A binder for the DUF4142 domain-containing protein of Flavobacteriales had to cover a largely helical surface where nonpolar side chains lie among amides and charges of both signs, burying the former without leaving the latter unpaired. All structures and effects on binding described here came from computational prediction, not experiment.

Target sequence: MKSIGLLIFIFLFLTSCTGETAIDYNDTIIKPQLKIVEQMDSIFIPENSYATIQKHRKKLVETAESGLEETQILSDFQGNETFKKSAVDYFTYVKTYFGETPGIDSILYKFNSPERLKSLSEGVYKDTQGHFNRFLELENNLLSEQQKFAVEFNLKLDYRQLETP

Starting binder: SKVNFDLIDKYIIAFNISILQALVAPADDDDDDEEFEEAIEELLGLLEELEDTDDEDEYVEILLEIFRSAFKFMKLIVGRYIIR

Predicted structure:
């Protein structure tokens, strides 16, 4: 009877894949997150033209759409529900605000210069600040959940791999 | 015209929450600390300049630099959570 040999093989395979699968799960979420942060950084480079800002904003939305689609395909990882949930909330927010707000490129262009920023109405300025604060809150929540995920599954973190092609 | 500090304070509060989260995260790898420390020192220096300025135009310029520094800092923080 070969049932025990098959069960041992399946068990060894599952235990070997758990560590690699956790790494792949983390990377599926974090790679598009890092790209979004890089694209936000690129939007706010001083002296960007309107066209340059619009180009980066469109790429930001594309990254959020892709990250949302990839993240929604994921199941909960071994009882961890909150890492996926926080990622879905983050990508949904970026897609929605930066992709669907009327006049968003004009707003971003004005926020790129102190002279232009002072020309915003108080209402638009306040609303925009609220949205940037909400973005930072969602980013922090996602990082907190990623940290808990890494501790739970004993993953070692190394940011250098994000900078190497 | 005077910049509304309540709006600016909410932005700074969210940024400070980001810093606190990064400081609570495990950071056992000493060879990556130099970039992180430089980013923190840059941000702290900007916050000091903000407190010292009494000119509205300079105040807004420093606030925008703080905003840009926040995304630079978040880029470093997110990079710490990538798995080897």
């Amino acid at each position: 009877m070969k049932s025990i040999g098959l069960l041992i093989f399946i068990f060894l395979f599952l235990t070997s894949c758990t560590g690699e699968t956790a790494i792949d799960y983390n990377d599926t979420i974090i790679k598009p997150q890092l790209k979004i942060v890089e694209q936000m950084d690129s939007i706010f480079i001083p002296e960007n033209s309107y066209a340059t800002i619009q180009k980066h904003r469109k790429k930001l939305v594309e990254t959020a759409e892709s990250g949302l689609e990839e993240t929604q395909i994921l199941s909960d990882f071994q009882g961890n529900e909150t890492f996926k949930k926080s990622a879905v909330d983050y990508f949904t927010y970026v897609k929605t605000y930066f992709g669907e707000t009327p006049g968003i490129d004009s707003i971003l262009y004005k926020f790129n210069s102190p002279e232009r920023l002072k020309s915003l109405s108080e209402g638009v300025y306040k609303d925009t600040q609220g949205h940037f604060n909400r973005f930072l809150e969602l980013e922090n929540n996602l990082l907190s959940e990623q940290q808990k995920f890494a501790v739970e599954f004993n993953l070692k973190l190394d940011y250098r791999q994000l900078e190497t092609p | 015209s005077k910049v509304n500090f309540d709006l600016i304070d909410k932005y700074i509060i969210a940024f400070n929450i980001s810093i606190l989260q990064a400081l609570v995260a495990p950071a056992d790898d000493d060879d990556d600390d130099e970039e992180f420390e430089e980013a923190i020192e840059e941000l702290l220096g900007l916050l000091e300049e903000l407190e010292d300025t009494d000119d509205e135009d300079e105040y807004v310029e420093i606030l925008l630099e703080i905003f840009r520094s926040a995304f630079k800092f978040m880029k470093l923080i997110v990079g710490r959570y990538i798995i080897r």

Each trial modified the template, meaning the best design up to that point. Target residues are identified as such, and all others belong to the binder.

Trial 1, Gln21Tyr/Phe71Tyr, was less likely to bind, by the model. Gln21 had only grazed target Asn140, whereas Phe71, in the binder's third helix, had rested against target Met40, Asp41, Phe44 and Phe135. The variant could not be placed reliably, leaving its contacts unknown.

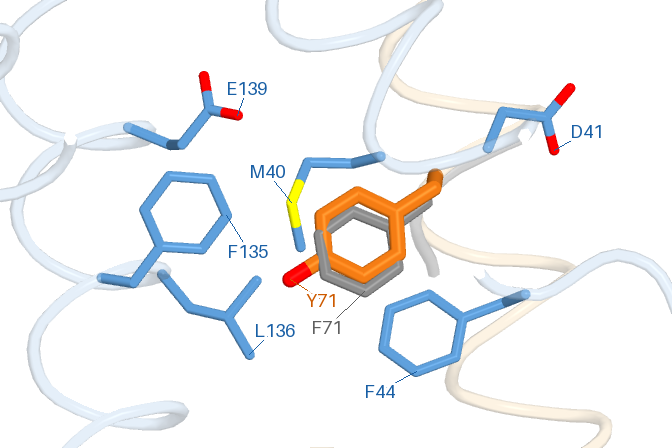
Phe71Tyr near target Met40, Phe44 and Phe135, with the old side chain gray, the new one orange and target residues blue. Only one of the repeated predictions is pictured each time, with dashes for its possible hydrogen bonds; the text goes by what most predictions agree on, which may be fewer bonds.

In trial 2, Ile83Leu left the predicted likelihood of binding about the same. Near the C-terminus, isoleucine had contacted target Ile23, Asn26 and Leu155, while leucine merely brushed target Asp27. That packing therefore seemed dispensable.

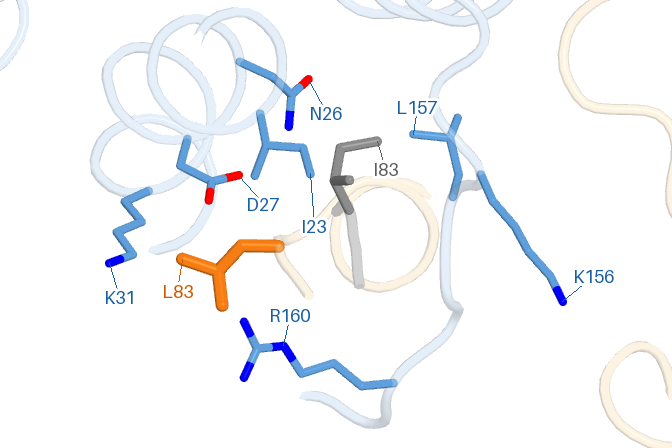
Ile83Leu near target Ile23, Asn26 and Asp27.

Tyr11Ser/Ser18Thr, in trial 3, made little difference to modelled binding. In the first helix, position 11 traded packing against target Gln129 and Asn133 for a hydrogen bond to the latter. Position 18 made the opposite exchange at target Asn140, so the effects may have offset each other.

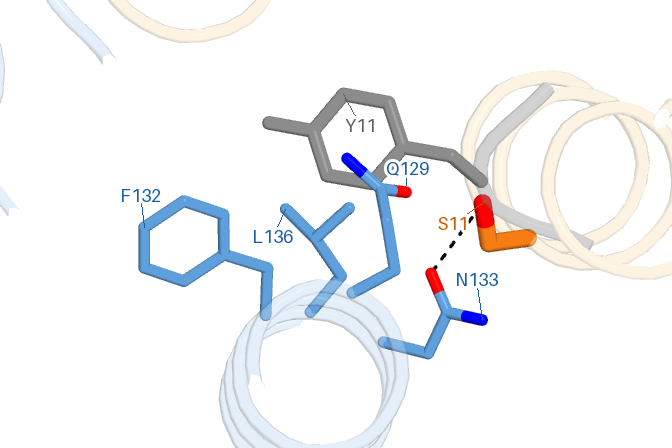
Tyr11Ser near target Gln129 and Asn133.

Trial 4 tested Phe71Tyr alone, and the model judged it less likely to bind. Again no dependable pose emerged. The added hydroxyl was thus enough to do harm, perhaps because the mostly nonpolar pocket of target Met40, Phe44 and Phe135 offered it too little room or no good hydrogen-bond partner.

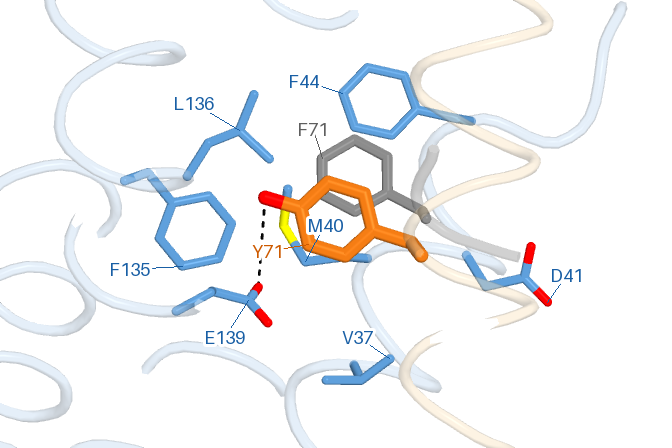
Phe71Tyr with target Met40, Asp41, Phe44 and Phe135.

With Val78Ala, trial 5 was about as likely to bind as the template, by the model. Valine had lain against target Gln33 and Leu34, and alanine met target Val37 instead. Either small nonpolar residue apparently suited this part of the third helix.

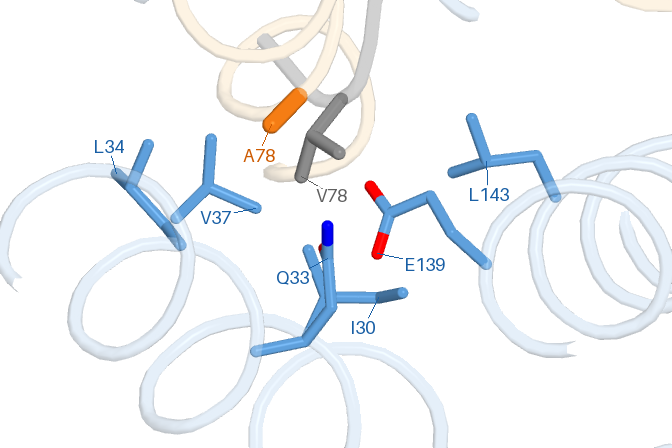
Val78Ala near target Gln33, Leu34 and Val37.

Glu61Arg, in trial 6, had no clear effect on predicted binding. Glutamate in the third helix had leaned on target Pro114, which arginine scarcely reached. The sign of the charge seemed unimportant beside this uncharged partner.

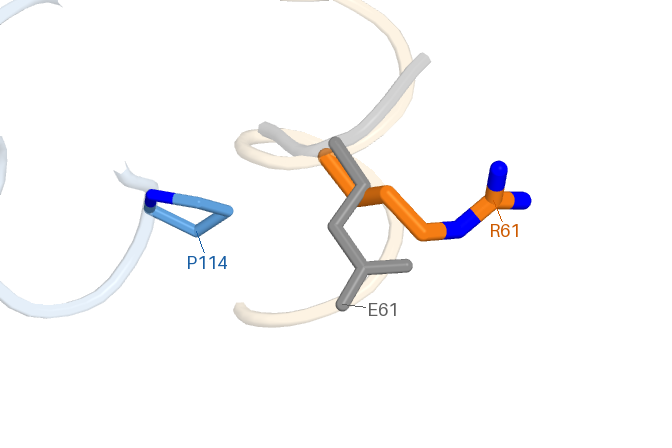
Glu61Arg beside target Pro114.

Trial 7 introduced Ile17Tyr, and the computed chance of binding held roughly level. Neither side chain at this first-helix position made lasting contact with the target.

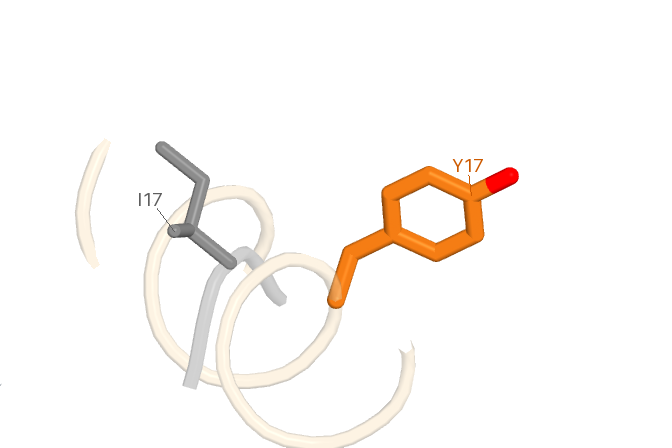
Ile17Tyr, with the old binder overlaid on the new pose and no target residue close enough to draw.

Gly79Ser/Arg84Gly made trial 8 more likely to bind, by the model, and became the template. Gly79 had skimmed target residues 158 to 160, whereas serine met target Leu34 in a shifted pose. The terminal Arg84 had contacted target Asp158 but lay near the like charge of target Arg160; glycine instead formed a backbone hydrogen bond to target Asp27. Relief of repulsion was a plausible contributor, although the substitutions were not separated.

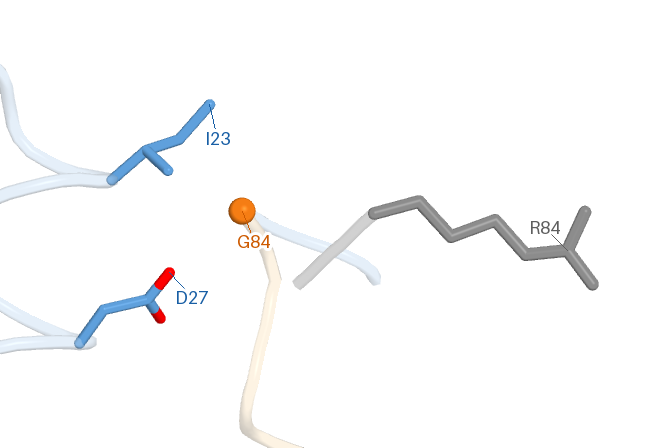
Arg84Gly near target Ile23 and Asp27, with the old binder overlaid on the new pose.

Trial 9, Tyr81Phe/Gly84Arg, lowered the predicted likelihood of binding. Phenylalanine kept the ring's packing against target Leu143, Gln146 and Gln147 but could not supply tyrosine's hydrogen bond to the last of these. The restored arginine lost the bond to target Asp27, and the pose moved. Either loss could have been responsible.

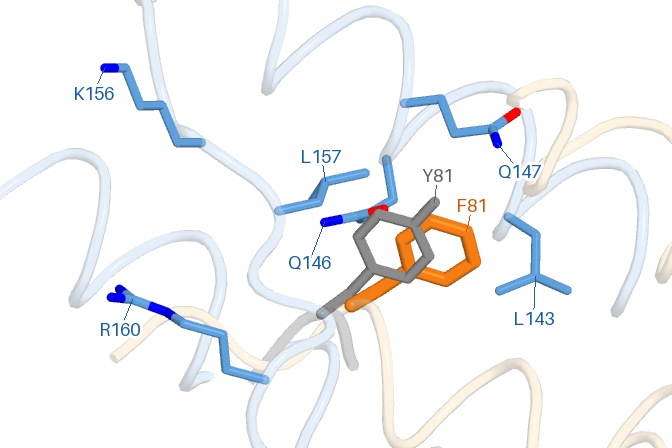
Tyr81Phe against target Leu143, Gln146 and Gln147.

Modelled binding was essentially unchanged by Ile8Glu in trial 10. Glutamate gave up isoleucine's contact with target Tyr125 but retained that with target Gln129, which gained a hydrogen bond from binder Asp9. This stretch of the first helix appeared to tolerate a charge.

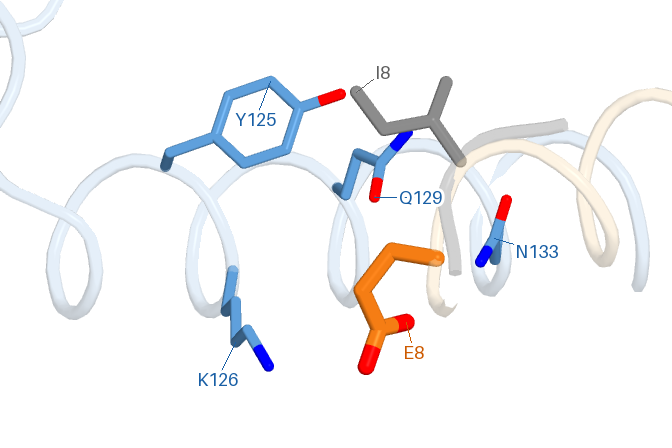
Ile8Glu near target Tyr125 and Gln129.

Leu7Asn/Ile83His, in trial 11, was less likely to bind, according to the model. Asn7 sat more closely against target Gln129 than leucine had. His83 preserved isoleucine's contacts, added packing on target Lys156 and Leu157, and hydrogen-bonded to that lysine's backbone. These gains did not explain the decline, though the pose shifted and binder Phe5 and Pro26 lost contacts.

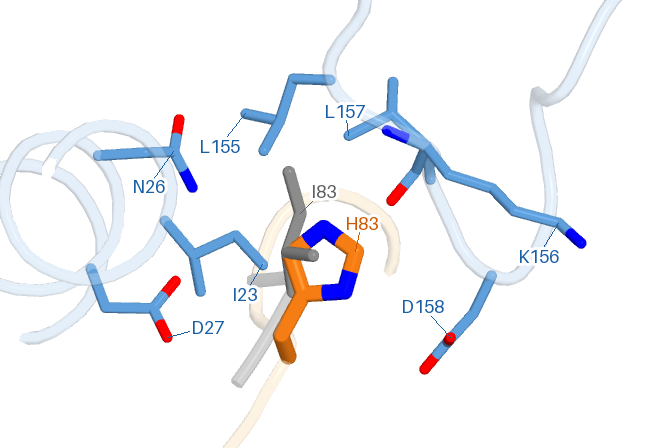
Ile83His near target Leu155, Lys156 and Leu157.

Trial 12 combined Leu63Ile/Met74Gln/Ile83Leu, which the model found more likely to bind, and all three were carried forward. Position 63, previously without steady contact, reached target Gln129 as the pose shifted. Met74 had lain against target Val37 and Glu139; glutamine kept the latter contact, packed against target Leu136, and hydrogen-bonded to that leucine's backbone and to target Asn140. An amide plausibly suited this partly polar patch, but its contribution was not isolated. Leu83 retained only the contact with target Leu155.

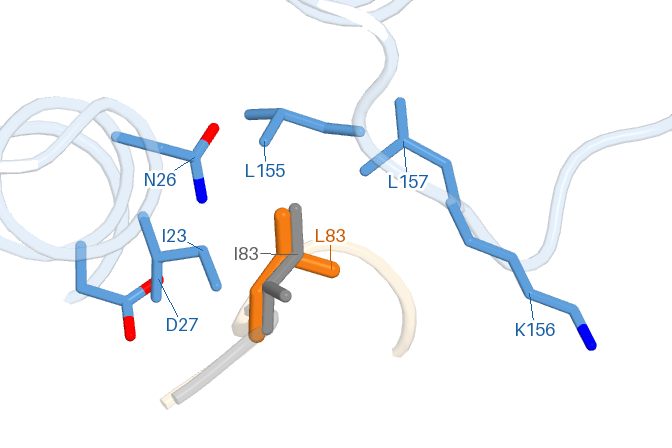
Ile83Leu near target Ile23, Asp27 and Leu155.

In trial 13, Asp57Glu/Leu83Ile left the design about equally likely to bind, by the model. The longer acid preserved the salt bridge to target Lys118, and position 83 switched from target Leu155 to target Ile23. Together with trial 2, this suggested that the preceding gain owed little to Leu83.

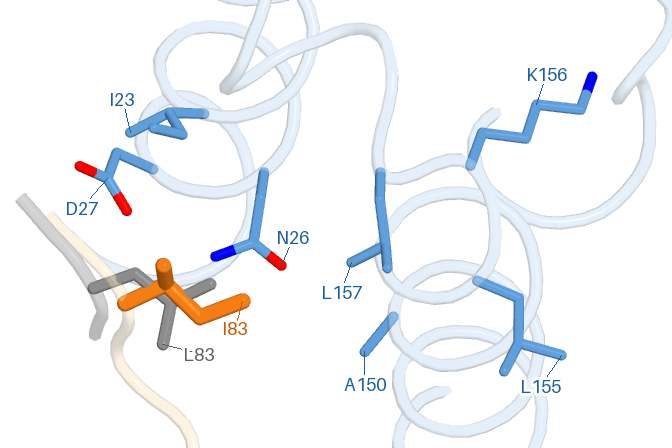
Leu83Ile near target Ile23 and Leu155.

Arg80His raised the predicted likelihood of binding in trial 14 and entered the template. Arginine, late in the third helix, had formed a salt bridge with target Asp158, whereas histidine made no steady contact. The local contacts did not explain the gain. Elsewhere, binder Val3 met target Tyr125 and binder Leu23 met target Asn140, hinting at an indirect effect on seating.

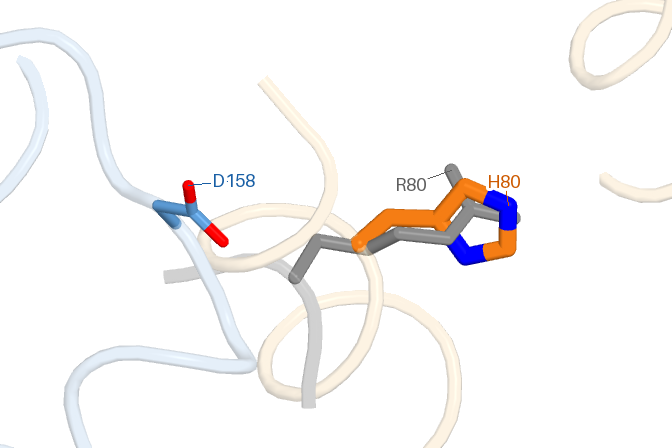
Arg80His near target Asp158.

The model rated trial 15, Ile13Val/Glu61Ala, less likely to bind. Shortening Ile13 in the first helix removed its marginal contact with target Gln129 and Asn133, while Ala61 still touched target Pro114. The cost could not be assigned to either substitution.

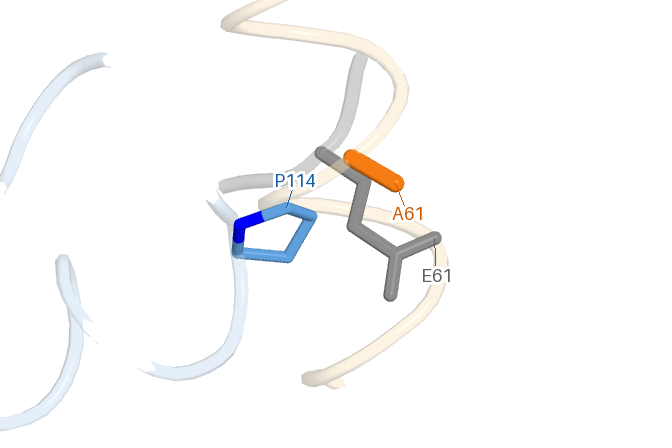
Glu61Ala beside target Pro114.

Ile13Ala alone, in trial 16, reduced the computed chance of binding. Alanine made no steady target contact, and nearby the salt bridge from binder Asp6 to target Lys126 and the hydrogen bond from binder Asn16 to the backbone of target Asn133 disappeared. Isoleucine's bulk may have positioned the first helix, which would also fit the valine result.

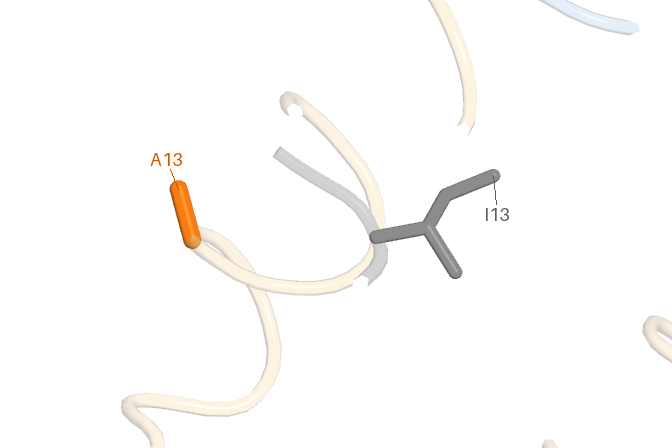
Ile13Ala, with the old binder overlaid on the new pose and no target residue within drawing range.

Trial 17, Asn4Arg/Ile19Thr/Lys75His, was far less likely to bind, by the model. In the template, Asn4 had hydrogen-bonded to target Glu122, Ile19 had rested on target Asn140, and Lys75 had lain along target Val37 and Glu38 while pairing with target Asp41. Histidine, shorter and mostly neutral, would be a poor replacement in that salt bridge. With three substitutions and no trustworthy pose, however, the cause remained open.

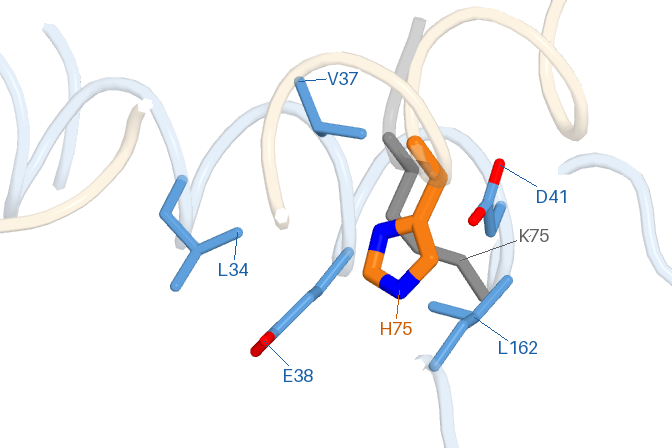
Lys75His near target Val37, Glu38 and Asp41.

With Glu61Phe, trial 18 became much less likely to bind in the model's estimate. Both side chains contacted target Pro114, and the loss of packing between binder Tyr81 and target Gln147 hardly accounted for so large a drop. Since arginine had been tolerated earlier and alanine had appeared in an unfavorable pair, this position may prefer a flexible, polar residue.

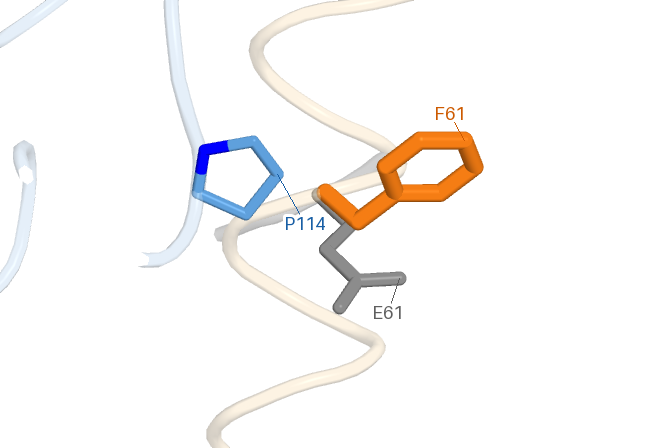
Glu61Phe beside target Pro114.

The best design overall was that of trial 14, carrying Leu63Ile/Met74Gln/Gly79Ser/Arg80His/Ile83Leu/Arg84Gly. By the model, it was far more likely to bind than the starting binder, and its interface was predicted with confidence.

Final binder: SKVNFDLIDKYIIAFNISILQALVAPADDDDDDEEFEEAIEELLGLLEELEDTDDEDEYVEIILEIFRSAFKFQKLIVSHYILG

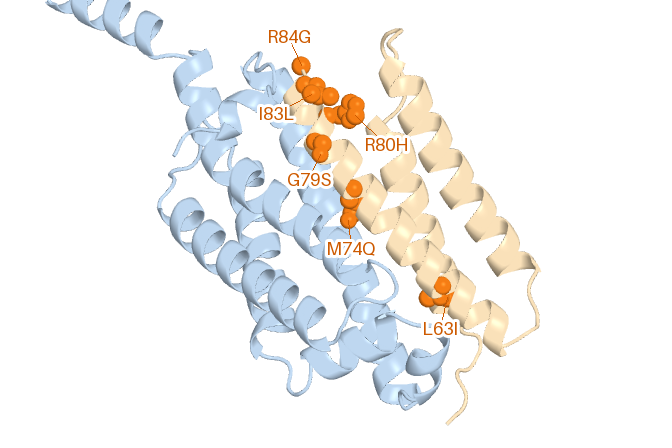
The final complex, with the target pale blue, the binder pale orange and side chains differing from the start shown as orange spheres.

The predictions favored a binder whose third helix laid Leu64, Phe67 and Phe71 against the nonpolar patch around target Phe44, Phe111, Phe132 and Leu136, with Val78 and Ile82 covering target Leu34. Polar partners flanked this core: an acid at 57 for target Lys118, Arg68 for the backbone of target Phe44 and Asn112, Gln74 for target Asn140, Lys75 for target Asp41 and Tyr81 for target Gln147. The first helix added Ile19, Leu20 and Leu23 around target Asn140. Several of these roles rested on modelled contacts alone.

Among tested positions, the predictions preferred isoleucine at 13, a charged residue at 61 and histidine over arginine at 80, while accepting alanine at 78 and either leucine or isoleucine at 83. They argued against tyrosine at 71, phenylalanine at 61, a shortened side chain at 13 and, less certainly, a terminal arginine near target Arg160.